User: The target is the hydrogenase maturation factor HypA from Thermomicrobium roseum: MHELSVALSLIDALTESLGTHPDVRIEVIHLKIGPLSGVIEPALRSAFEIAAVGTIAEGAILAIQVPPIVLRCEECGQETNLSGADVMDNRDGLGSWISWLPPACPACGAAALTVVGGRELELVAAEVRRG

My starting design is a 94-residue minibinder: QLEIELSDEDAKILKSLGVEFKVSILPDGRVKIEIYDKNGKLPSSFTLSGSSDDDDWTIIIFAYKPPDSSKRYLFILEIDKKEKKATVTILPQQ

Computed backbone of the complex, before any changes:
């Protein structure tokens, strides 16, 4: 249900943005979906296929990028990436992955790391053609 | 490089964001979009399909979030490959 709502909102936003363009079809939708976004990629793909039927997005390909979890040191500003594959299932929430957080900045040693990336759920771009 | 066309209102939005972009068509027909931030970086670059040489039109929608801003914007580019022009519309988002 969450993924279906996301798919419907995405299609509605793109359709509204293209409202003055006759006979267009969306071919590719580029998304950025972080490991901490709460969205399950296979579920989103299935929901999108259903939601897109009869719309200008029918048959469009979802090109999904999975950015890393990014930690920033508040003392020195150094950023450290964690692979999404190194963390727990996103469906369990943020608490499941905290045990894998490094305790200190690898550059300066300060215990001042914060999460600044990995929660993305964003439209990046859409490729649209005349029909 | 394509000539960029936009309304006076949208030009003011670009100026307030400190953003410029360049749009070009690569030798293989793909569309390259480069976004330059006046804070000294090339924050975004897209190379998108734009695939058919037979099309007079390609439309690309992309999202942009300025650094240090809570605002998001959709940029709608209507690319006319024959005329070598890109008409740009900017839509603010929540």
């Amino acid at each position: 249900m969450h993924e279906l709502s996301v798919a419907l909102s995405l299609i509605d936003a793109l359709t509204e943005s293209l409202g003055t363009h006759p006979d267009v079809r969306i071919e590719v939708i580029h998304l950025k979906i972080g490991p901490l976004s709460g969205v399950i990629e296979p579920a989103l793909r299935s929901a999108f296929e259903i939601a897109a039927v009869g719309t200008i997005a029918e048959g469009a390909i979802l090109a999904i990028q999975v950015p890393p979890i990014v930690l920033r040191c508040e003392e020195c500003g150094q950023e450290t990436n964690l692979s999404g594959a190194d963390v727990m299932d996103n469906r369990d929430g943020l608490g499941s992955w905290i045990s894998w957080l490094p305790p200190a900045c690898p550059a300066c040693g300060a215990a001042a790391l914060t999460v600044v990336g990995g929660r993305e759920l964003e439209l990046v771009a859409a490729e649209v053609r005349r029909g | 490089q394509l000539e960029i066309e936009l309304s006076d209102e949208d030009a003011k939005i670009l100026k307030s964001l400190g953003v410029e972009f360049k749009v070009s068509i690569l030798p293989d027909g793909r569309v390259k979009i480069e976004i330059y931030d006046k804070n000294g970086k090339l924050p975004s670059s897209f190379t998108l399909s734009g695939s058919s040489d037979d099309d007079d039109w390609t439309i690309i929608i992309f999202a942009y979030k300025p650094p240090d801003s809570s605002k998001r914007y959709l940029f709608i580019l209507e690319i006319d490959k024959k005329e070598k022009k890109a008409t740009v519309t900017i839509l603010p988002q929540q």

How does it sit on the target?

Advisor: Every structure and outcome here comes from computational prediction, with no binding measurements behind it. The binder pairs one of its strands with a target strand: binder I59, I61 and A63 form backbone hydrogen bonds with target V128, A126 and V124, respectively. Binder I59, I61, I76, E78 and L91 cover the neighboring target residues S17, L18 and H21. From the binder's loops, L48 and S49 reach target E127, while W57 rests against target R130.

User: Does W57Q+I61V make the binder stick better?

Advisor: Yes, it improves predicted binding and becomes the working design. In the binder's loop, Q57 hydrogen-bonds to target R130 where tryptophan only lay against it. On the pairing strand, V61 keeps the backbone bond and the contact with target L18, and adds target L14. Target R130 also gains packing from binder I59 and a salt bridge with binder E78. This candidate alone cannot divide the credit between its substitutions.

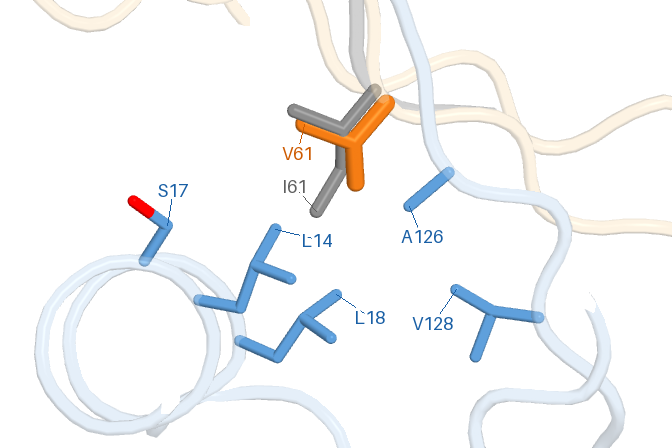
Binder I61V is shown near target L14, L18 and A126, with the old side chain gray, the new one orange and target residues blue. In every panel, a dashed line is a polar contact in that particular model; the text counts only contacts that most of the models share.

User: Should S52E+E78W be avoided?

Advisor: Yes, predicted binding drops sharply, and the binder cannot be placed with confidence. In the working design, loop residue S52 only grazes target R129, but strand residue E78 hydrogen-bonds to target H21 and pairs with the charge of target R130. Replacing that carboxylate with a bulky, neutral ring is a plausible cause, though S52E may contribute.

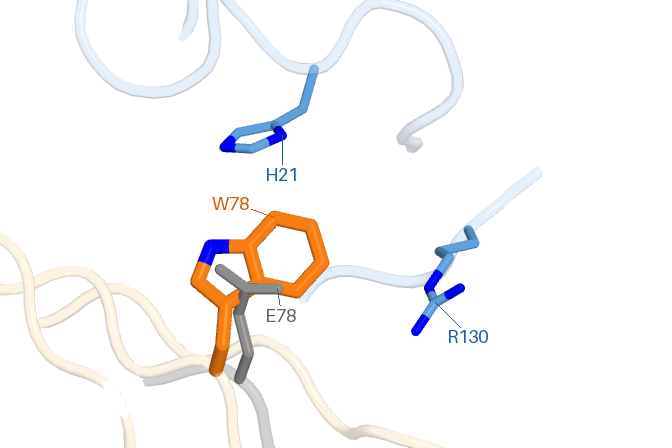
Binder E78W is shown with target H21 and R130.

User: Is binding diminished in the Q57W variant?

Advisor: Yes, it is predicted to be diminished, so Q57 stays. Restoring tryptophan trades the hydrogen bond to target R130 for packing. Binder S49 loses its backbone bond to target E127 and binder I59 loses contact with target R130, although binder T58 gains a bond to the backbone of target V128. In this setting, glutamine seems to support the surrounding contacts better.

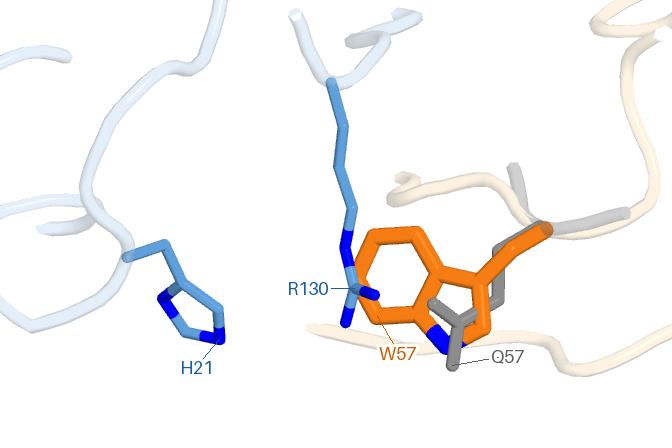
Binder Q57W is shown with target H21 and R130.

User: Does I59M leave binding intact?

Advisor: No, it impairs modelled binding and is not kept. On the pairing strand, methionine touches target H21, V128 and R130 just as isoleucine does, and retains the backbone bond. The contacts do not explain the loss.

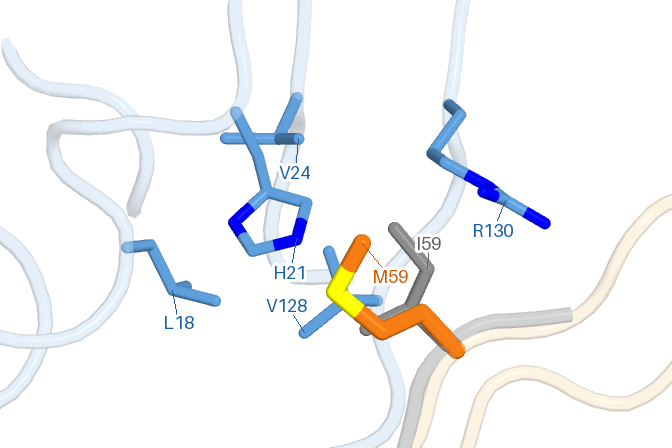
Binder I59M is shown among target L18, H21, V24, V128 and R130.

User: Does F46Y+A63I give a tighter hold?

Advisor: No, predicted binding is far worse, with no reliable arrangement of the complex. Before the change, both binder residues face the target strand, F46 against A125 and A63 against L123. An added hydroxyl or a larger branched side chain could crowd the paired strands, but neither substitution can be singled out.

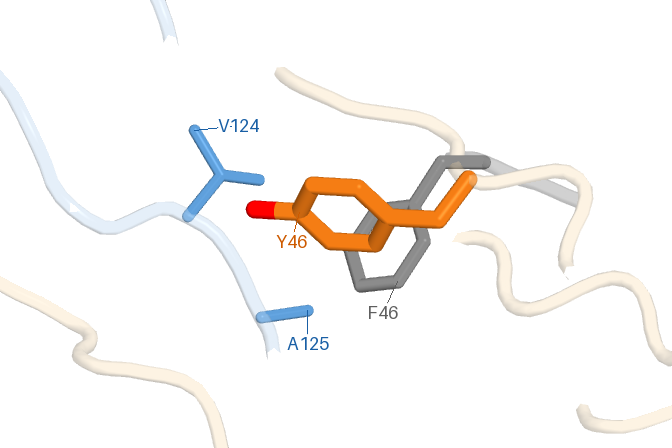
Binder F46Y is shown beside target V124 and A125.

User: Should I steer clear of S51P+F62L?

Advisor: No, it boosts predicted binding, and both substitutions join the working design. On the pairing strand, L62 settles against target A125, whereas phenylalanine only skimmed target V124 and A125. In the binder's loop, S51 brushed target R129, and P51 has no lasting contact. Leucine may fit this surface better, and proline may stiffen the loop; either could account for the gain.

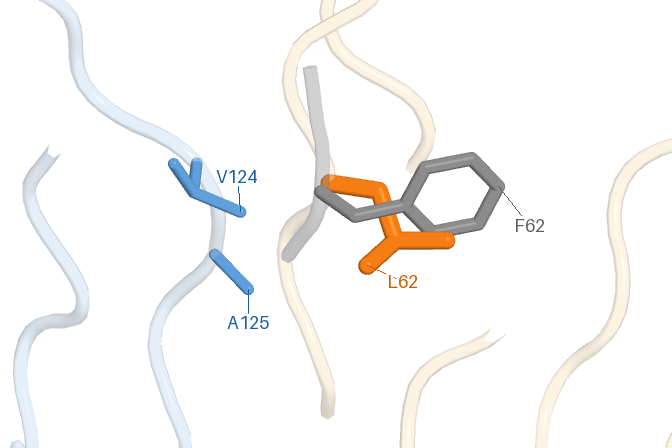
Binder F62L is shown beside target V124 and A125.

User: On this background, does Q57W diminish binding?

Advisor: No, computed binding is undiminished, though no better, so Q57 stays. Here the glutamine hardly reaches target R130, while tryptophan lies against it. Binder S49 and T58 gain hydrogen bonds to the target strand, but target R130 loses its contact with binder I59 and its salt bridge with binder E78. These changes may offset each other.

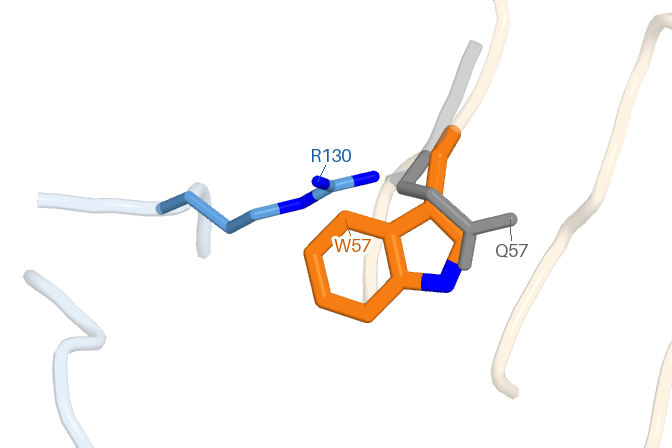
Binder Q57W is shown with target R130.

User: Is binding preserved with E5T+I59M?

Advisor: Yes, it is essentially untouched in the prediction, and neither substitution is adopted. Position 5, on the binder's first strand, has no stable target contact with either side chain. Binder M59 keeps isoleucine's partners and adds target L18, and binder S49 gains a hydrogen bond to target E127. Extra contacts do not necessarily make a better design.

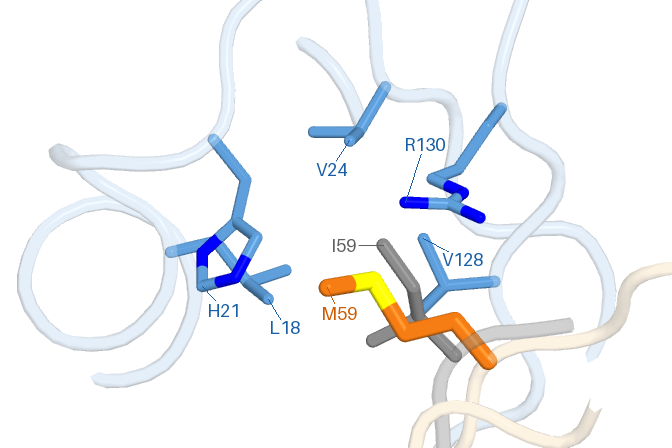
Binder I59M is shown among target L18, H21, V24, V128 and R130.

User: Does I60V+V61A help the binder stick?

Advisor: No, it makes predicted binding much worse. Both substitutions shorten side chains on the pairing strand. Position 60 makes only glancing contact either way, but A61 gives up valine's packing against target L14, L18 and A126, keeping just the backbone bond. Binder E78 also loses its hydrogen bond to target H21, and binder L91 its contact with target S17. Alanine is probably too short to reach the helix's hydrophobic face, although I60V may share the blame.

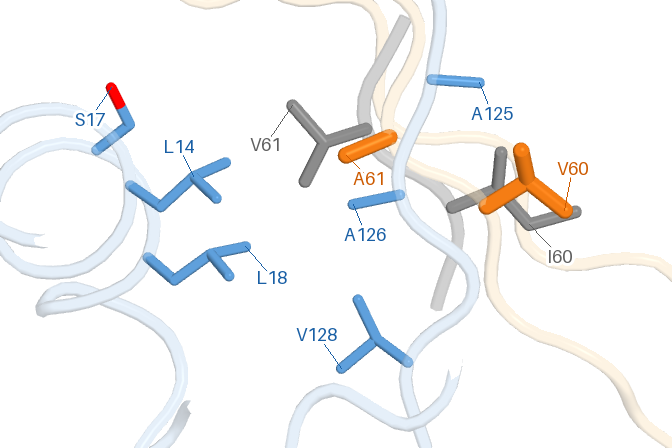
Binder I60V+V61A is shown with target L14, S17, L18, A125 and A126.

User: Is I59F+L62W one to avoid?

Advisor: Yes, modelled binding falls steeply. Binder F59 loses isoleucine's packing and its backbone bond to target V128, while W62 gives up target A125 and only grazes target V124. The bond from binder E78 to target H21 goes too. Together, the larger rings seem to prevent close strand pairing, despite some new contacts elsewhere.

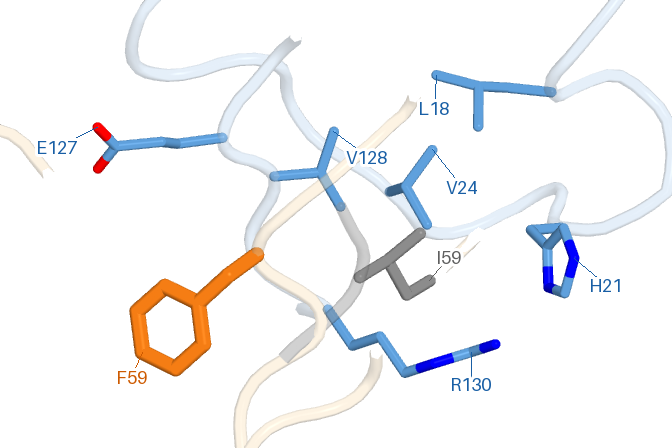
Binder I59F is shown among target L18, H21, E127, V128 and R130.

User: Is binding weakened in the L48A variant?

Advisor: No, it is predicted to be enhanced, and A48 enters the working design. This loop position goes from resting against target E127 to scarcely touching it. Meanwhile binder S49 gains a hydrogen bond to that glutamate, and binder Q57 packs against target R130. Removing a greasy side chain beside a charged residue may let the loop make better polar contact.

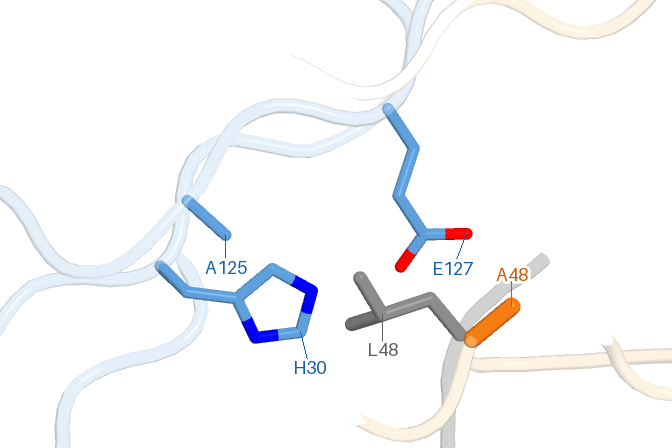
Binder L48A is shown with target H30, A125 and E127.

User: Does A48L+S49D leave binding intact?

Advisor: No, it severely impairs predicted binding. The restored leucine touches target H30 and E127, but D49 loses serine's hydrogen bonds to that glutamate, and binder F46 loses contact with it too. Undoing L48A probably costs something, and repulsion between aspartate and glutamate may add to it.

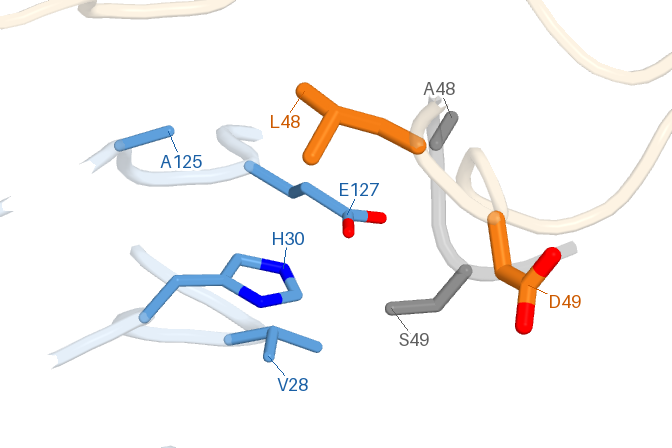
Binder A48L+S49D is shown with target V28, H30, A125 and E127.

User: With A48 in place, does I59M make the binder stick better?

Advisor: No, predicted binding stays roughly where it was, and I59 remains. Methionine keeps the same contacts with target H21, V128 and R130. Binder I76 now touches target H21 as well, without evident benefit.

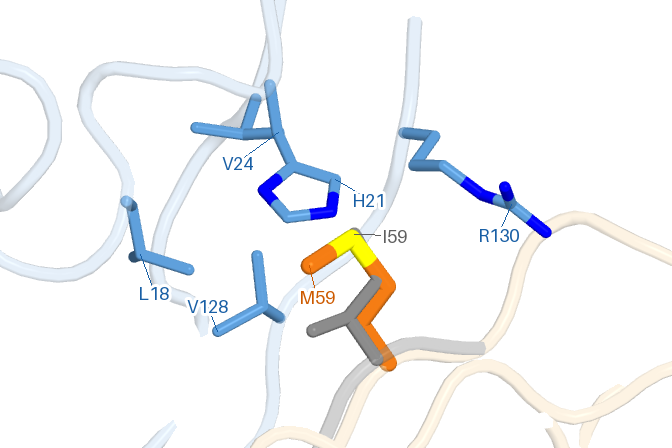
Binder I59M is shown among target L18, H21, V24, V128 and R130.

User: Should Q57W+I59M be avoided?

Advisor: Not necessarily; it is predicted to be neutral, and the working design is unchanged. Binder W57 lies against target R129 and R130 but lacks glutamine's hydrogen bond. Binder M59 holds target H21 and V128 while letting go of R130. The ring's broader contact may make up for those losses.

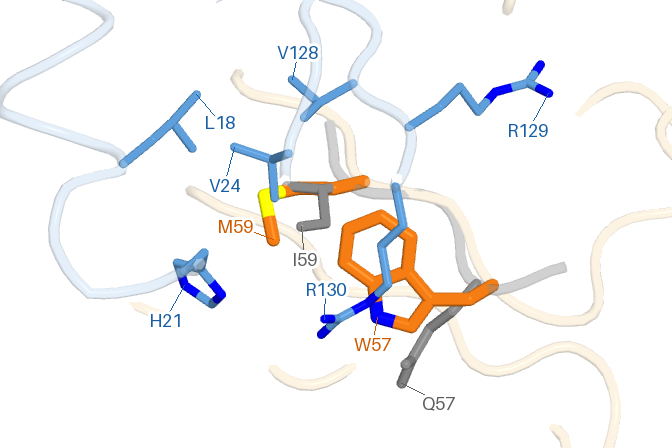
Binder Q57W+I59M is shown with target H21, V128, R129 and R130.

User: Is binding diminished with L91V?

Advisor: No, it is expected to be about the same, so L91 stays. Either side chain at this binder strand position contacts S17 on the target helix, suggesting that leucine's extra length is unnecessary.

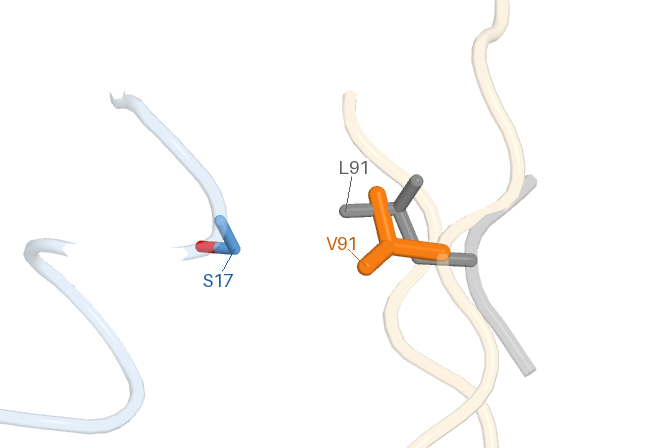
Binder L91V is shown beside target S17.

User: Does binding hold up with Q1G+Q57W?

Advisor: Yes, computed binding is essentially unchanged, and the pair is not carried forward. The binder's first residue makes no persistent target contact in either form. Binder W57 spreads across target V24, R129 and R130 at the cost of glutamine's hydrogen bond, while binder I59 gains target L18 and loses target R130. It looks like another even trade.

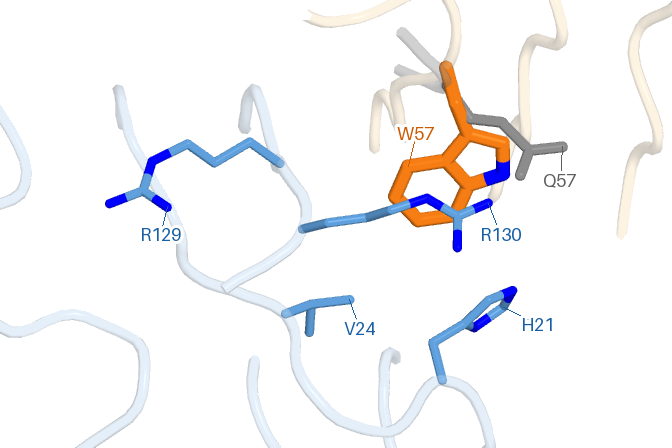
Binder Q57W is shown with target H21, V24, R129 and R130.

User: Which design comes out best, and what does this target want from a binder?

Advisor: The best carries L48A+S51P+W57Q+I61V+F62L. It is predicted to bind far better than the starting design, with a confidently modelled interface.

Its sequence is: QLEIELSDEDAKILKSLGVEFKVSILPDGRVKIEIYDKNGKLPSSFTASGPSDDDDQTIIVLAYKPPDSSKRYLFILEIDKKEKKATVTILPQQ

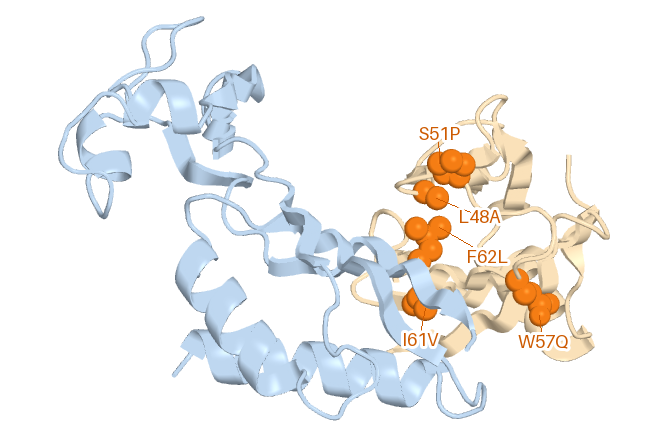
The whole final complex is shown with the target pale blue, the binder pale orange and side chains that differ from the start as orange spheres.

The predictions favor a binder strand whose positions 59, 61 and 63 bond to the backbone of target V128, A126 and V124. Its preferred side chains are nonpolar and modest in size: isoleucine at 59, valine at 61 reaching target L18, leucine at 62 and alanine at 63. Methionine at 59 is neutral at best. Nearby, binder F46 covers target H30, A125 and E127, and either leucine or valine at binder position 91 meets target S17.

Around that core, they favor polar partners: binder S49 for target E127, with a small residue at binder position 48, and binder E78 for target H21 and R130. Binder Q57 also bonds to target R130, though tryptophan does about as well in the later backgrounds.

They disfavor large aromatics at binder positions 59 and 62, added bulk at 46 and 63, alanine at 61, aspartate at 49 and tryptophan at 78. All of those warnings come from paired substitutions, so the cost of each alone remains an inference.